A nanobody against an acyl carrier protein from Eubacteriales

The starting design was a 115-residue nanobody, modelled with all three of its CDR loops against a small, acidic acyl carrier protein from Eubacteriales.

Target sequence: MERLLLESMADILETEVEKLNLETEFKTEEYDWDSLKGYAILVMLEEEFQVEMPVDDFIEAKKIQDLFNYIHTHTDR

Starting nanobody: QVQLVESGGGLVQAGGSLRLSCAASGFLSSIRILYWYRQAPGKEREWVAAILVSKGVTEYADSVKGRFTISRDNAKNTVYLQMNSLKPEDTAVYYCYVFKGEEYWGQGTQVTVSA

Backbone model:
């Protein structure tokens, strides 16, 4: 679960997976953050992890850990 | 891994139209975001447009909004850039770009817009 999340985030953020970890703040200038990348993450969560993260929860997310915690809490797998 | 091949460039008069194609080797469905960039002689490569492939959500640079449209054909593993109302300042080599573990750039296709 963690590795798949980090690999998927690396592609969306356009970086090497080895540079990411759960403490990474993904909504920053380093990753040229924009709304399209936000959309891509929400789609990735639904397609790869079968979770629908509400927009309000996503707005509050800052670190990849927040996404990981949401997946873990909202999946029975 | 990913191979990108652009086509459809050429010479067109100002006000004209061209449609560029970006054919992706393998499955387009494995690509999350596909970008179009362009580079005019002596200038830095600049972002033009992007598409979230699975949902068809698009974004455009201000300089091309209302004139350029991205679309996709998943059956052909191809993304298109329809360019209308072309201006001489649109003259550039156009590249499609994907990040999948690393950067993948196409070879580029030349677009020349004459006054």
């Amino acid at each position: 679960m963690e590795r798949l999340l980090l690999e998927s985030m690396a592609d969306i953020l356009e970086t090497e997976v080895e540079k990411l970890n759960l403490e990474t703040e993904f909504k920053t200038e380093e990753y040229d953050w924009d709304s399209l990348k936000g959309y891509a993450i929400l789609v990735m969560l639904e397609e790869e992890f079968q979770v629908e993260m509400p927009v309000d929860d996503f707005i509050e997310a800052k670190k990849i850990q927040d996404l990981f915690n949401y997946i873990h809490t909202h999946t029975d797998r | 891994q990913v191979q990108l091949v652009e086509s459809g460039g050429g010479l067109v008069q100002a006000g004209g139209s061209l449609r560029l194609s970006c054919a992706a080797s393998g499955f387009l469905s494995s690509i999350r975001i596909l970008y179009w960039y362009r580079q005019a002689p002596g200038k830095e490569r600049e972002w033009v447009a992007a598409i979230l492939v699975s949902k068809g959500v698009t974004e455009y640079a201000d300089s091309v909004k209302g004139r350029f449209t991205i679309s996709r054909d998943n059956a052909k593993n191809t993304v298109y850039l329809q360019m209308n109302s072309l201006k001489p300042e649109d003259t550039a080599v156009y590249y499609c770009y994907v990040f999948k573990g690393e950067e993948y750039w196409g070879q580029g296709t030349q677009v020349t817009v004459s006054a």

Numbering is sequential along each chain and follows no antibody scheme. On one side of the site, the nanobody's R32 reached the target's S8, D11, I12 and E48, while Y35 and Y97 hydrogen-bonded to the target's E14. In CDR3, F99 lay across target residues D11, E14 and T15, with K100 and G101 also engaging D11. On the other side, the nanobody's I33, L52, K55 and V57 covered a largely nonpolar helical face made of L36, Y39, A40 and V43, and its E59 met the target's S35 and L36.

All structures and effects here came from computational prediction, and none was measured. Substitutions always refer to the nanobody, and each step was built on the running best and compared with it.

Step 1. R32S+I51Y+F99W gave a predicted loss of affinity. In CDR1, the short serine gave up arginine's contacts with the target's S8 and I12 and its salt bridges to D11 and E48. W99 covered the same residues as phenylalanine, and position 51 still only grazed the target's L36. The nanobody's S30 and I31 found new contacts, while I33 and Y97 lost theirs. Removing the arginine was a plausible cause, though it was not isolated.

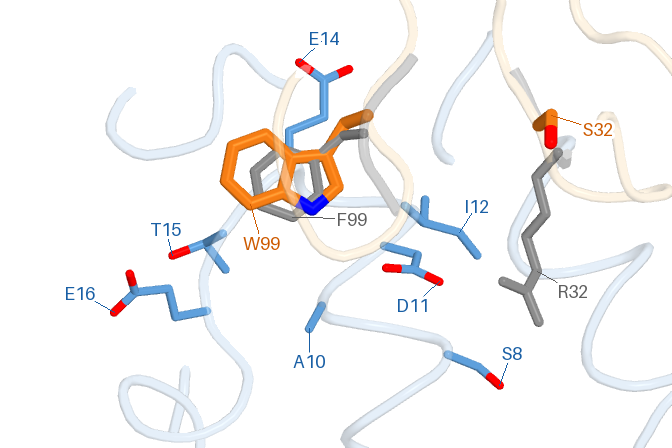
F99W and R32S near target residues S8, D11, I12, E14 and T15, with old side chains gray, new ones orange and the target's residues blue. The close-ups each come from a single predicted structure, whose polar contacts are dashed; the text counts only contacts that most of the models share.

Step 2. I33M+L52K+F99S was expected to reduce affinity greatly, and the model could no longer place the nanobody reliably. I33 and L52 had both rested against the target's A40, with L52 also touching Y39. A charged lysine probably suited that nonpolar patch poorly, and serine lacked the ring that had covered D11, E14 and T15.

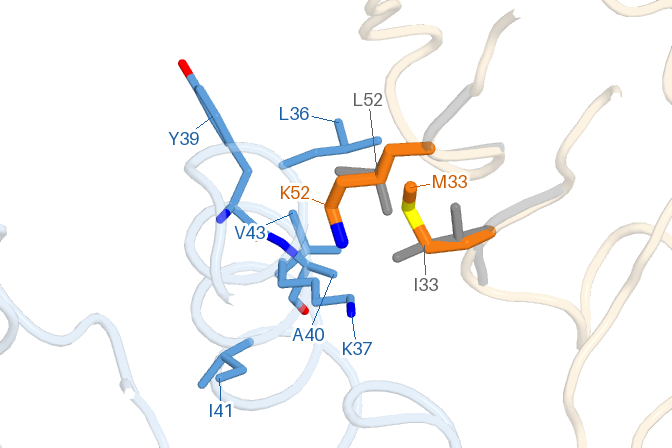
L52K and I33M, overlaid on the earlier pose, near target residues Y39, A40 and V43.

Step 3. With F99H+K100E, predicted affinity was far lower, and no dependable binding mode emerged. Histidine offered a smaller, more polar ring at the CDR3 contact. Glutamate replaced a lysine that had paired with the target's D11, presumably turning attraction into repulsion.

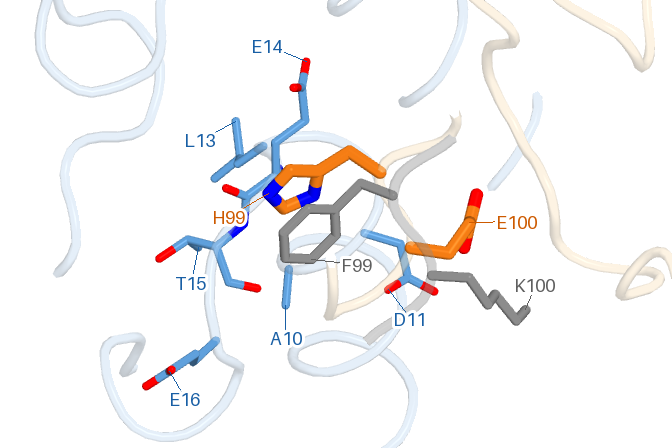
F99H and K100E, superposed on the earlier pose, beside target residues D11, E14 and T15.

Step 4. S54G+Y97L produced a large predicted loss and left the complex poorly defined. S54 in CDR2 had only brushed the target's V43 and E47, whereas Y97 in CDR3 had hydrogen-bonded to E14. Leucine offered neither ring nor hydroxyl, though glycine might also have loosened CDR2.

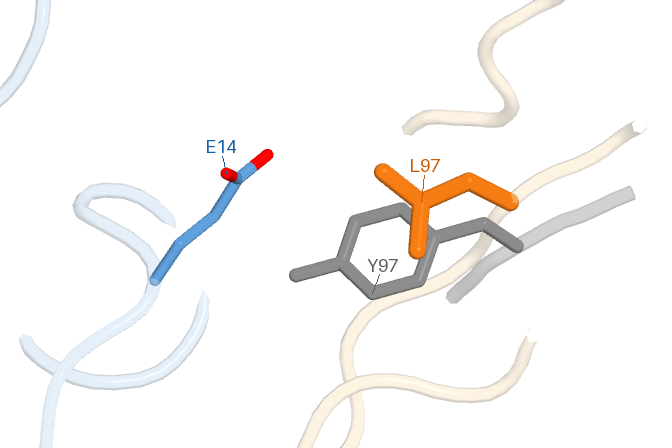
Y97L beside the target's E14.

Step 5. R32G+Y35F lowered predicted affinity sharply, again without a trustworthy placement. Glycine removed the side chain that had bridged the target's D11 and E48, and phenylalanine lacked the hydroxyl that had bonded to E14. Both took polar partners away from acidic groups, and their shares of the loss could not be separated.

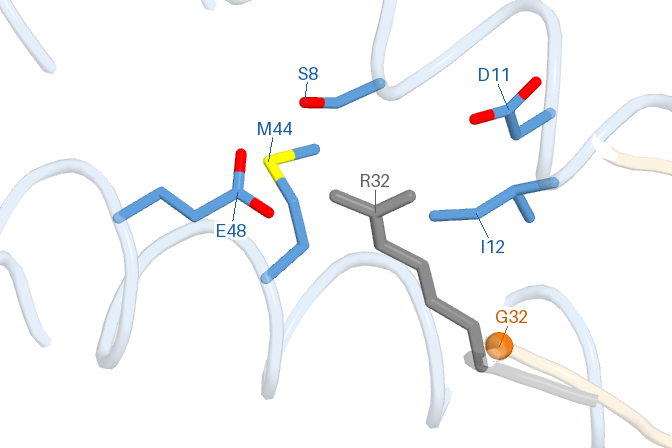
R32G, overlaid on the earlier pose, among target residues S8, D11, I12 and E48.

Step 6. V57I+G101R gave a predicted gain and became the running best. I57 in CDR2 met the target's L36 and Y39 as valine had, and R101 kept the backbone hydrogen bond to D11, while the nanobody's R32 eased away from S8. No new contact explained the gain. Isoleucine's extra carbon may have filled the nonpolar patch better, or the added positive charge may have complemented the acidic target.

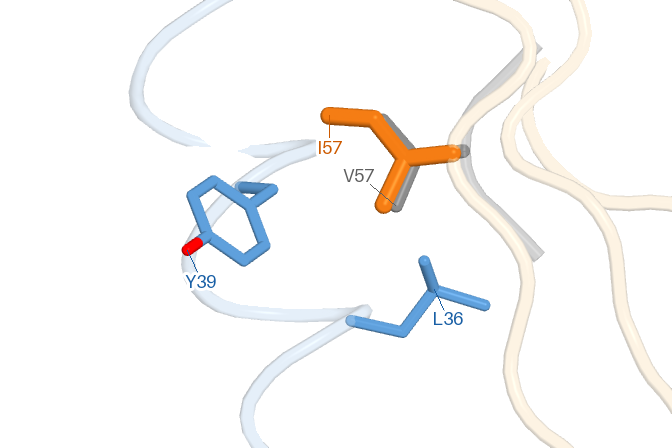
V57I against target residues L36 and Y39.

Step 7. K55R+F99Y+E103R was expected to enhance affinity, and all three were carried forward. R55 stayed against the target's V43 and added a salt bridge to E46. Y99 kept the ring contacts and gained a hydrogen bond to the backbone of T15, while R103 came just within reach of E14. The nanobody's R32 returned to S8, and K100 lost its bridge to D11. Adding polar bonds while keeping the existing packing probably helped.

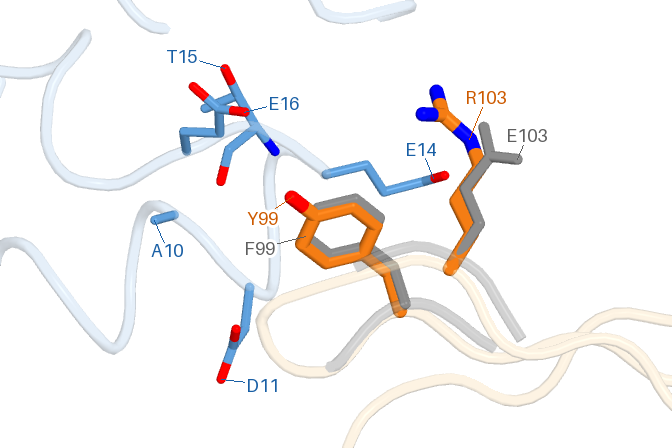
F99Y and E103R near target residues D11, E14, T15 and E16.

Step 8. For L52F+R55E+I57K, the model predicted a large loss. F52 and K57 made only glancing contact where leucine and isoleucine had fitted against the target's helix. E55 touched the target's E47 and made a backbone hydrogen bond there, but its charge now sat close to both E46 and E47, a likely source of repulsion. The nanobody's Y35 and E59 also lost their hydrogen bonds, although K100 regained D11.

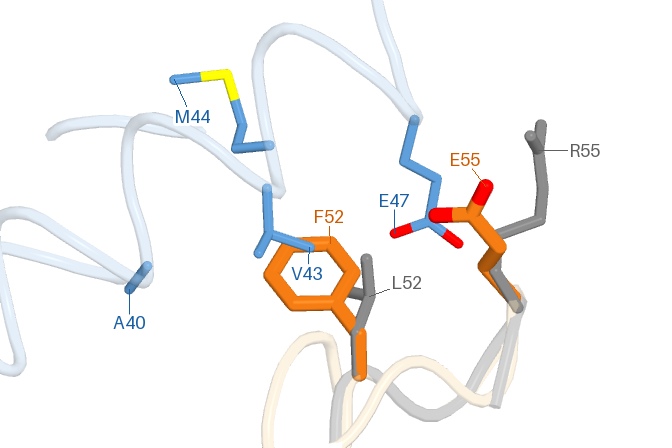
L52F and R55E near target residues A40, V43 and E47, with the previous nanobody superposed on the new pose.

Step 9. A50I+E59L was expected to reduce affinity substantially. In CDR2, I50 made fuller contact with the target's L36 than alanine had, but L59 slipped almost clear of it and could not hydrogen-bond to S35. The nanobody's K100 recovered its bridge to D11. These changes did not readily account for so large a loss, though two bulky aliphatic groups may have crowded each other.

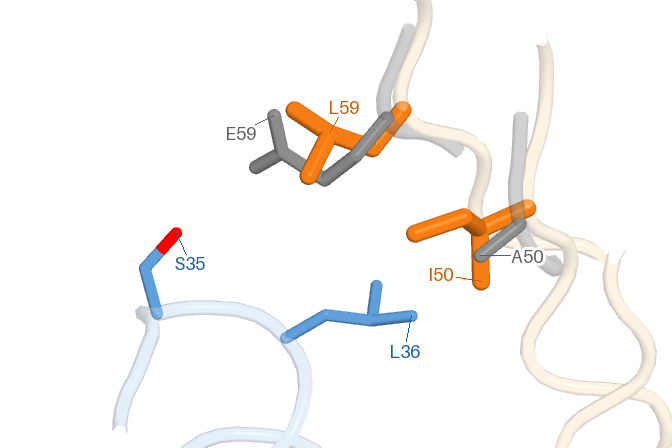
E59L and A50I beside target residues S35 and L36.

Step 10. R55K+Y99H left predicted affinity much lower. Lysine still lay against the target's V43 but lost the salt bridge to E46, so a positive charge alone did not secure that pairing. H99 kept the hydrogen bond to the T15 backbone but no longer covered D11. Arginine's broad charged tip and tyrosine's larger ring seemed the better fits, although they were tested together.

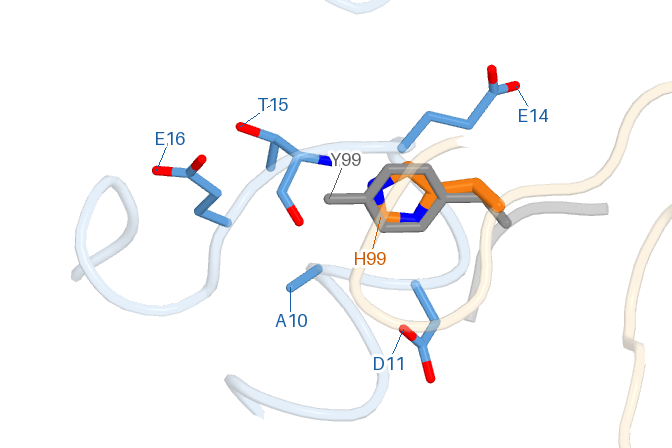
Y99H near target residues D11, E14 and T15.

Step 11. S54P+R55K+Y99R brought a predicted loss, milder than the previous one. P54 settled against the target's V43, and K55 again missed E46. R99 preserved tyrosine's contacts, adding a hydrogen bond to the E14 backbone and a salt bridge to E16. Meanwhile the nanobody's R32 shifted from S8 and D11 toward M44 and E47. The new bonds apparently did not make up for those given away.

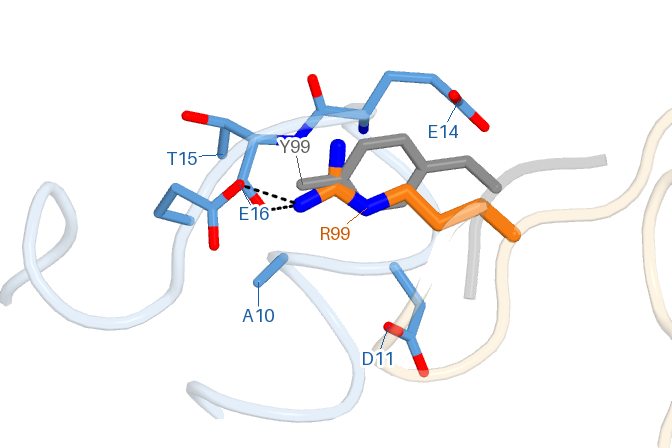
Y99R among target residues D11, E14, T15 and E16.

Step 12. Y35G+R55Q caused a steep drop in predicted affinity, and the nanobody's position became uncertain. Glycine removed the CDR1 tyrosine that had bonded to the target's E14, and neutral glutamine could not form a salt bridge with E46. Both sides of the interface were probably weakened at once.

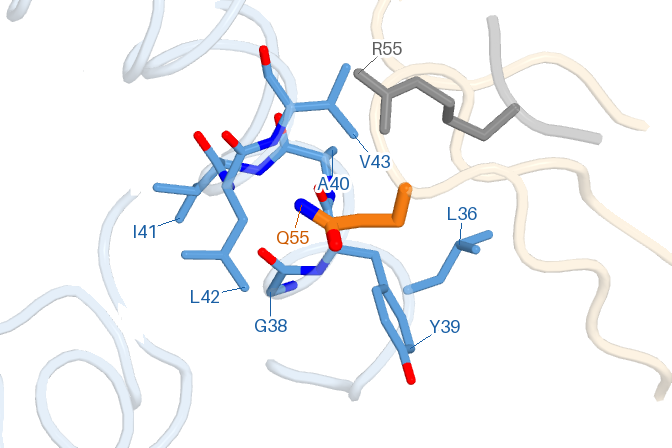
R55Q, overlaid on the earlier pose, near target residues Y39, A40 and V43.

Step 13. With E59T+E102R, predicted affinity was higher, making this the new running best. T59 kept the contact with the target's L36 without the hydrogen bond to S35, so that bond appeared dispensable. Position 102 in CDR3 had no persistent partner before or after. Direct contacts did not explain the gain, but removing two acids and adding a base may have improved long-range attraction to the target.

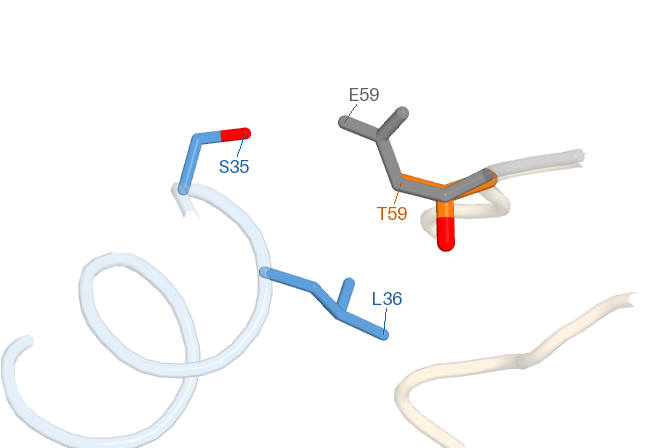
E59T beside target residues S35 and L36.

Step 14. R55Y+Y99L led to a large predicted loss, with no convincing docked arrangement. In the running best, R55 paired with both E46 and E47 of the target, which uncharged tyrosine could not do. Leucine at 99 lacked both the flat ring and the group that had bonded to the T15 backbone.

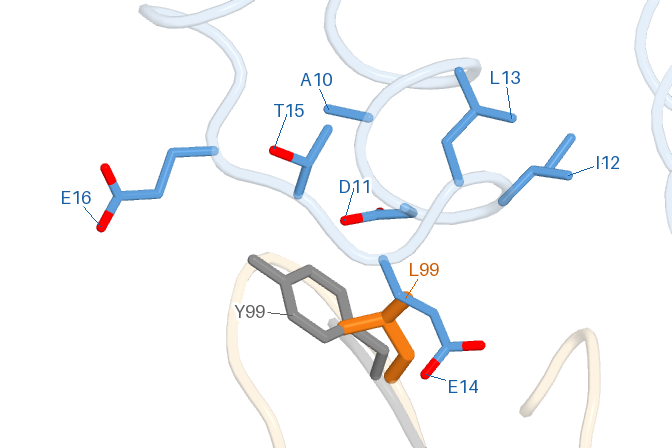
Y99L, superposed on the earlier pose, near target residues D11, E14 and T15.

Step 15. S54D+Y97N was expected to reduce affinity markedly. D54 put a negative charge next to the target's E47, and N97 lost tyrosine's contact with E14, probably being too short to reach. The nanobody's R32 again moved from S8 and D11 toward M44 and E47. Repulsion and the missing ring could each have contributed.

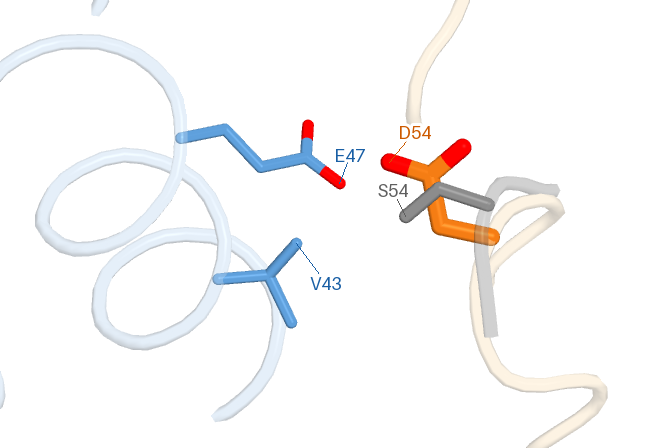
S54D near target residues V43 and E47.

Step 16. R32Y+L52W made predicted affinity far lower, and the model found no reliable fit. Tyrosine could not replace arginine's salt bridges to the target's D11 and E48. Tryptophan may have been too bulky where leucine had nestled against Y39, A40 and V43, consistent with phenylalanine's poor contact in step 8.

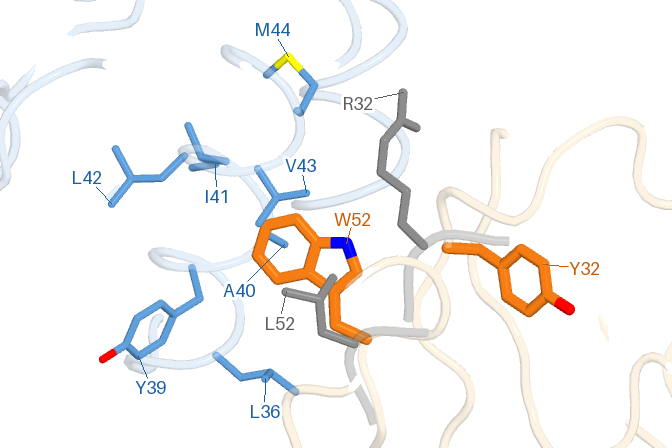
L52W and R32Y, overlaid on the earlier pose, near target residues Y39, A40, V43 and M44.

Step 17. Y97W+R103G left predicted affinity essentially unchanged and was not carried forward. W97 still lay against the target's E14 but made no hydrogen bond, and glycine gave up the salt bridge that R103 had by then formed with E14. The nanobody's R32 also lost its packing against S8 and its bridge to D11. Set beside the leucine and asparagine variants, this suggested that an aromatic ring at 97 mattered more than the hydroxyl.

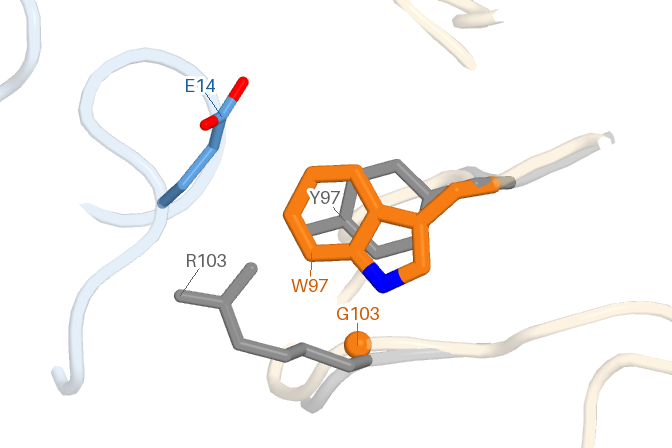
Y97W and R103G beside the target's E14.

Step 18. R32L+Y99G gave a large predicted loss, and the complex could not be modelled with confidence. Leucine might have touched the target's I12 but had no charge for D11 or E48. Glycine removed the whole side chain that had covered D11, E14 and T15.

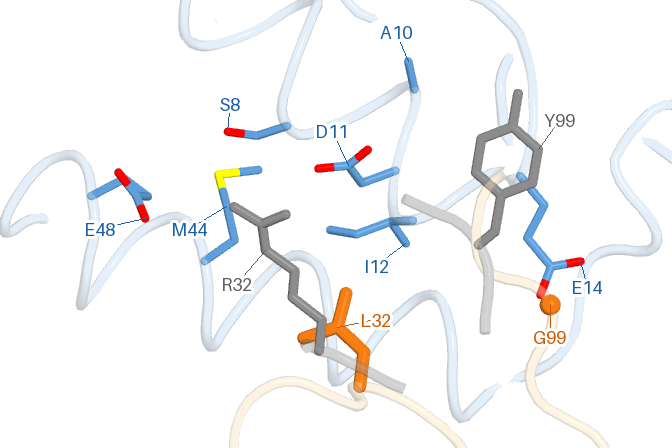
R32L and Y99G near target residues D11, I12, E14 and E48.

The best design overall came from step 13 and carried K55R+V57I+E59T+F99Y+G101R+E102R+E103R. Its interface was modelled with confidence and its predicted affinity was far higher than that of the start, though whether it really binds remained unknown.

Final nanobody: QVQLVESGGGLVQAGGSLRLSCAASGFLSSIRILYWYRQAPGKEREWVAAILVSRGITTYADSVKGRFTISRDNAKNTVYLQMNSLKPEDTAVYYCYVYKRRRYWGQGTQVTVSA

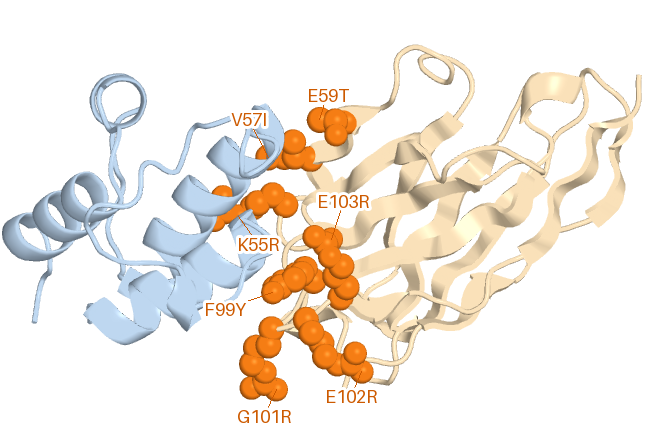
The whole final complex, with the target pale blue, the nanobody pale orange and side chains that differ from the start as orange spheres.

For this target, the predictions favored a positively charged binder with a snug aliphatic patch. Arginine was preferred at nanobody position 32, facing the target's D11 and E48, and at 55, facing E46 and E47. Around the target's E14 loop, they favored tyrosine at 35, tyrosine or tryptophan at 97, and tyrosine at 99, whose side chain both covered the loop and bonded to the T15 backbone. The helical face of L36, Y39, A40 and V43 was best matched by I33, L52 and I57, with a small threonine at 59. Arginines at 101 to 103 accompanied the predicted gains, perhaps through overall charge, although R103 could be lost alongside Y97W at no evident cost.

The predictions disfavored acids at 54, 55 and 100, lysine or large rings at 52, lysine at 57, and small or aliphatic replacements for R32 and the contacting tyrosines. Because every step combined substitutions, these preferences were inferred from recurring patterns, and no single substitution's effect was established.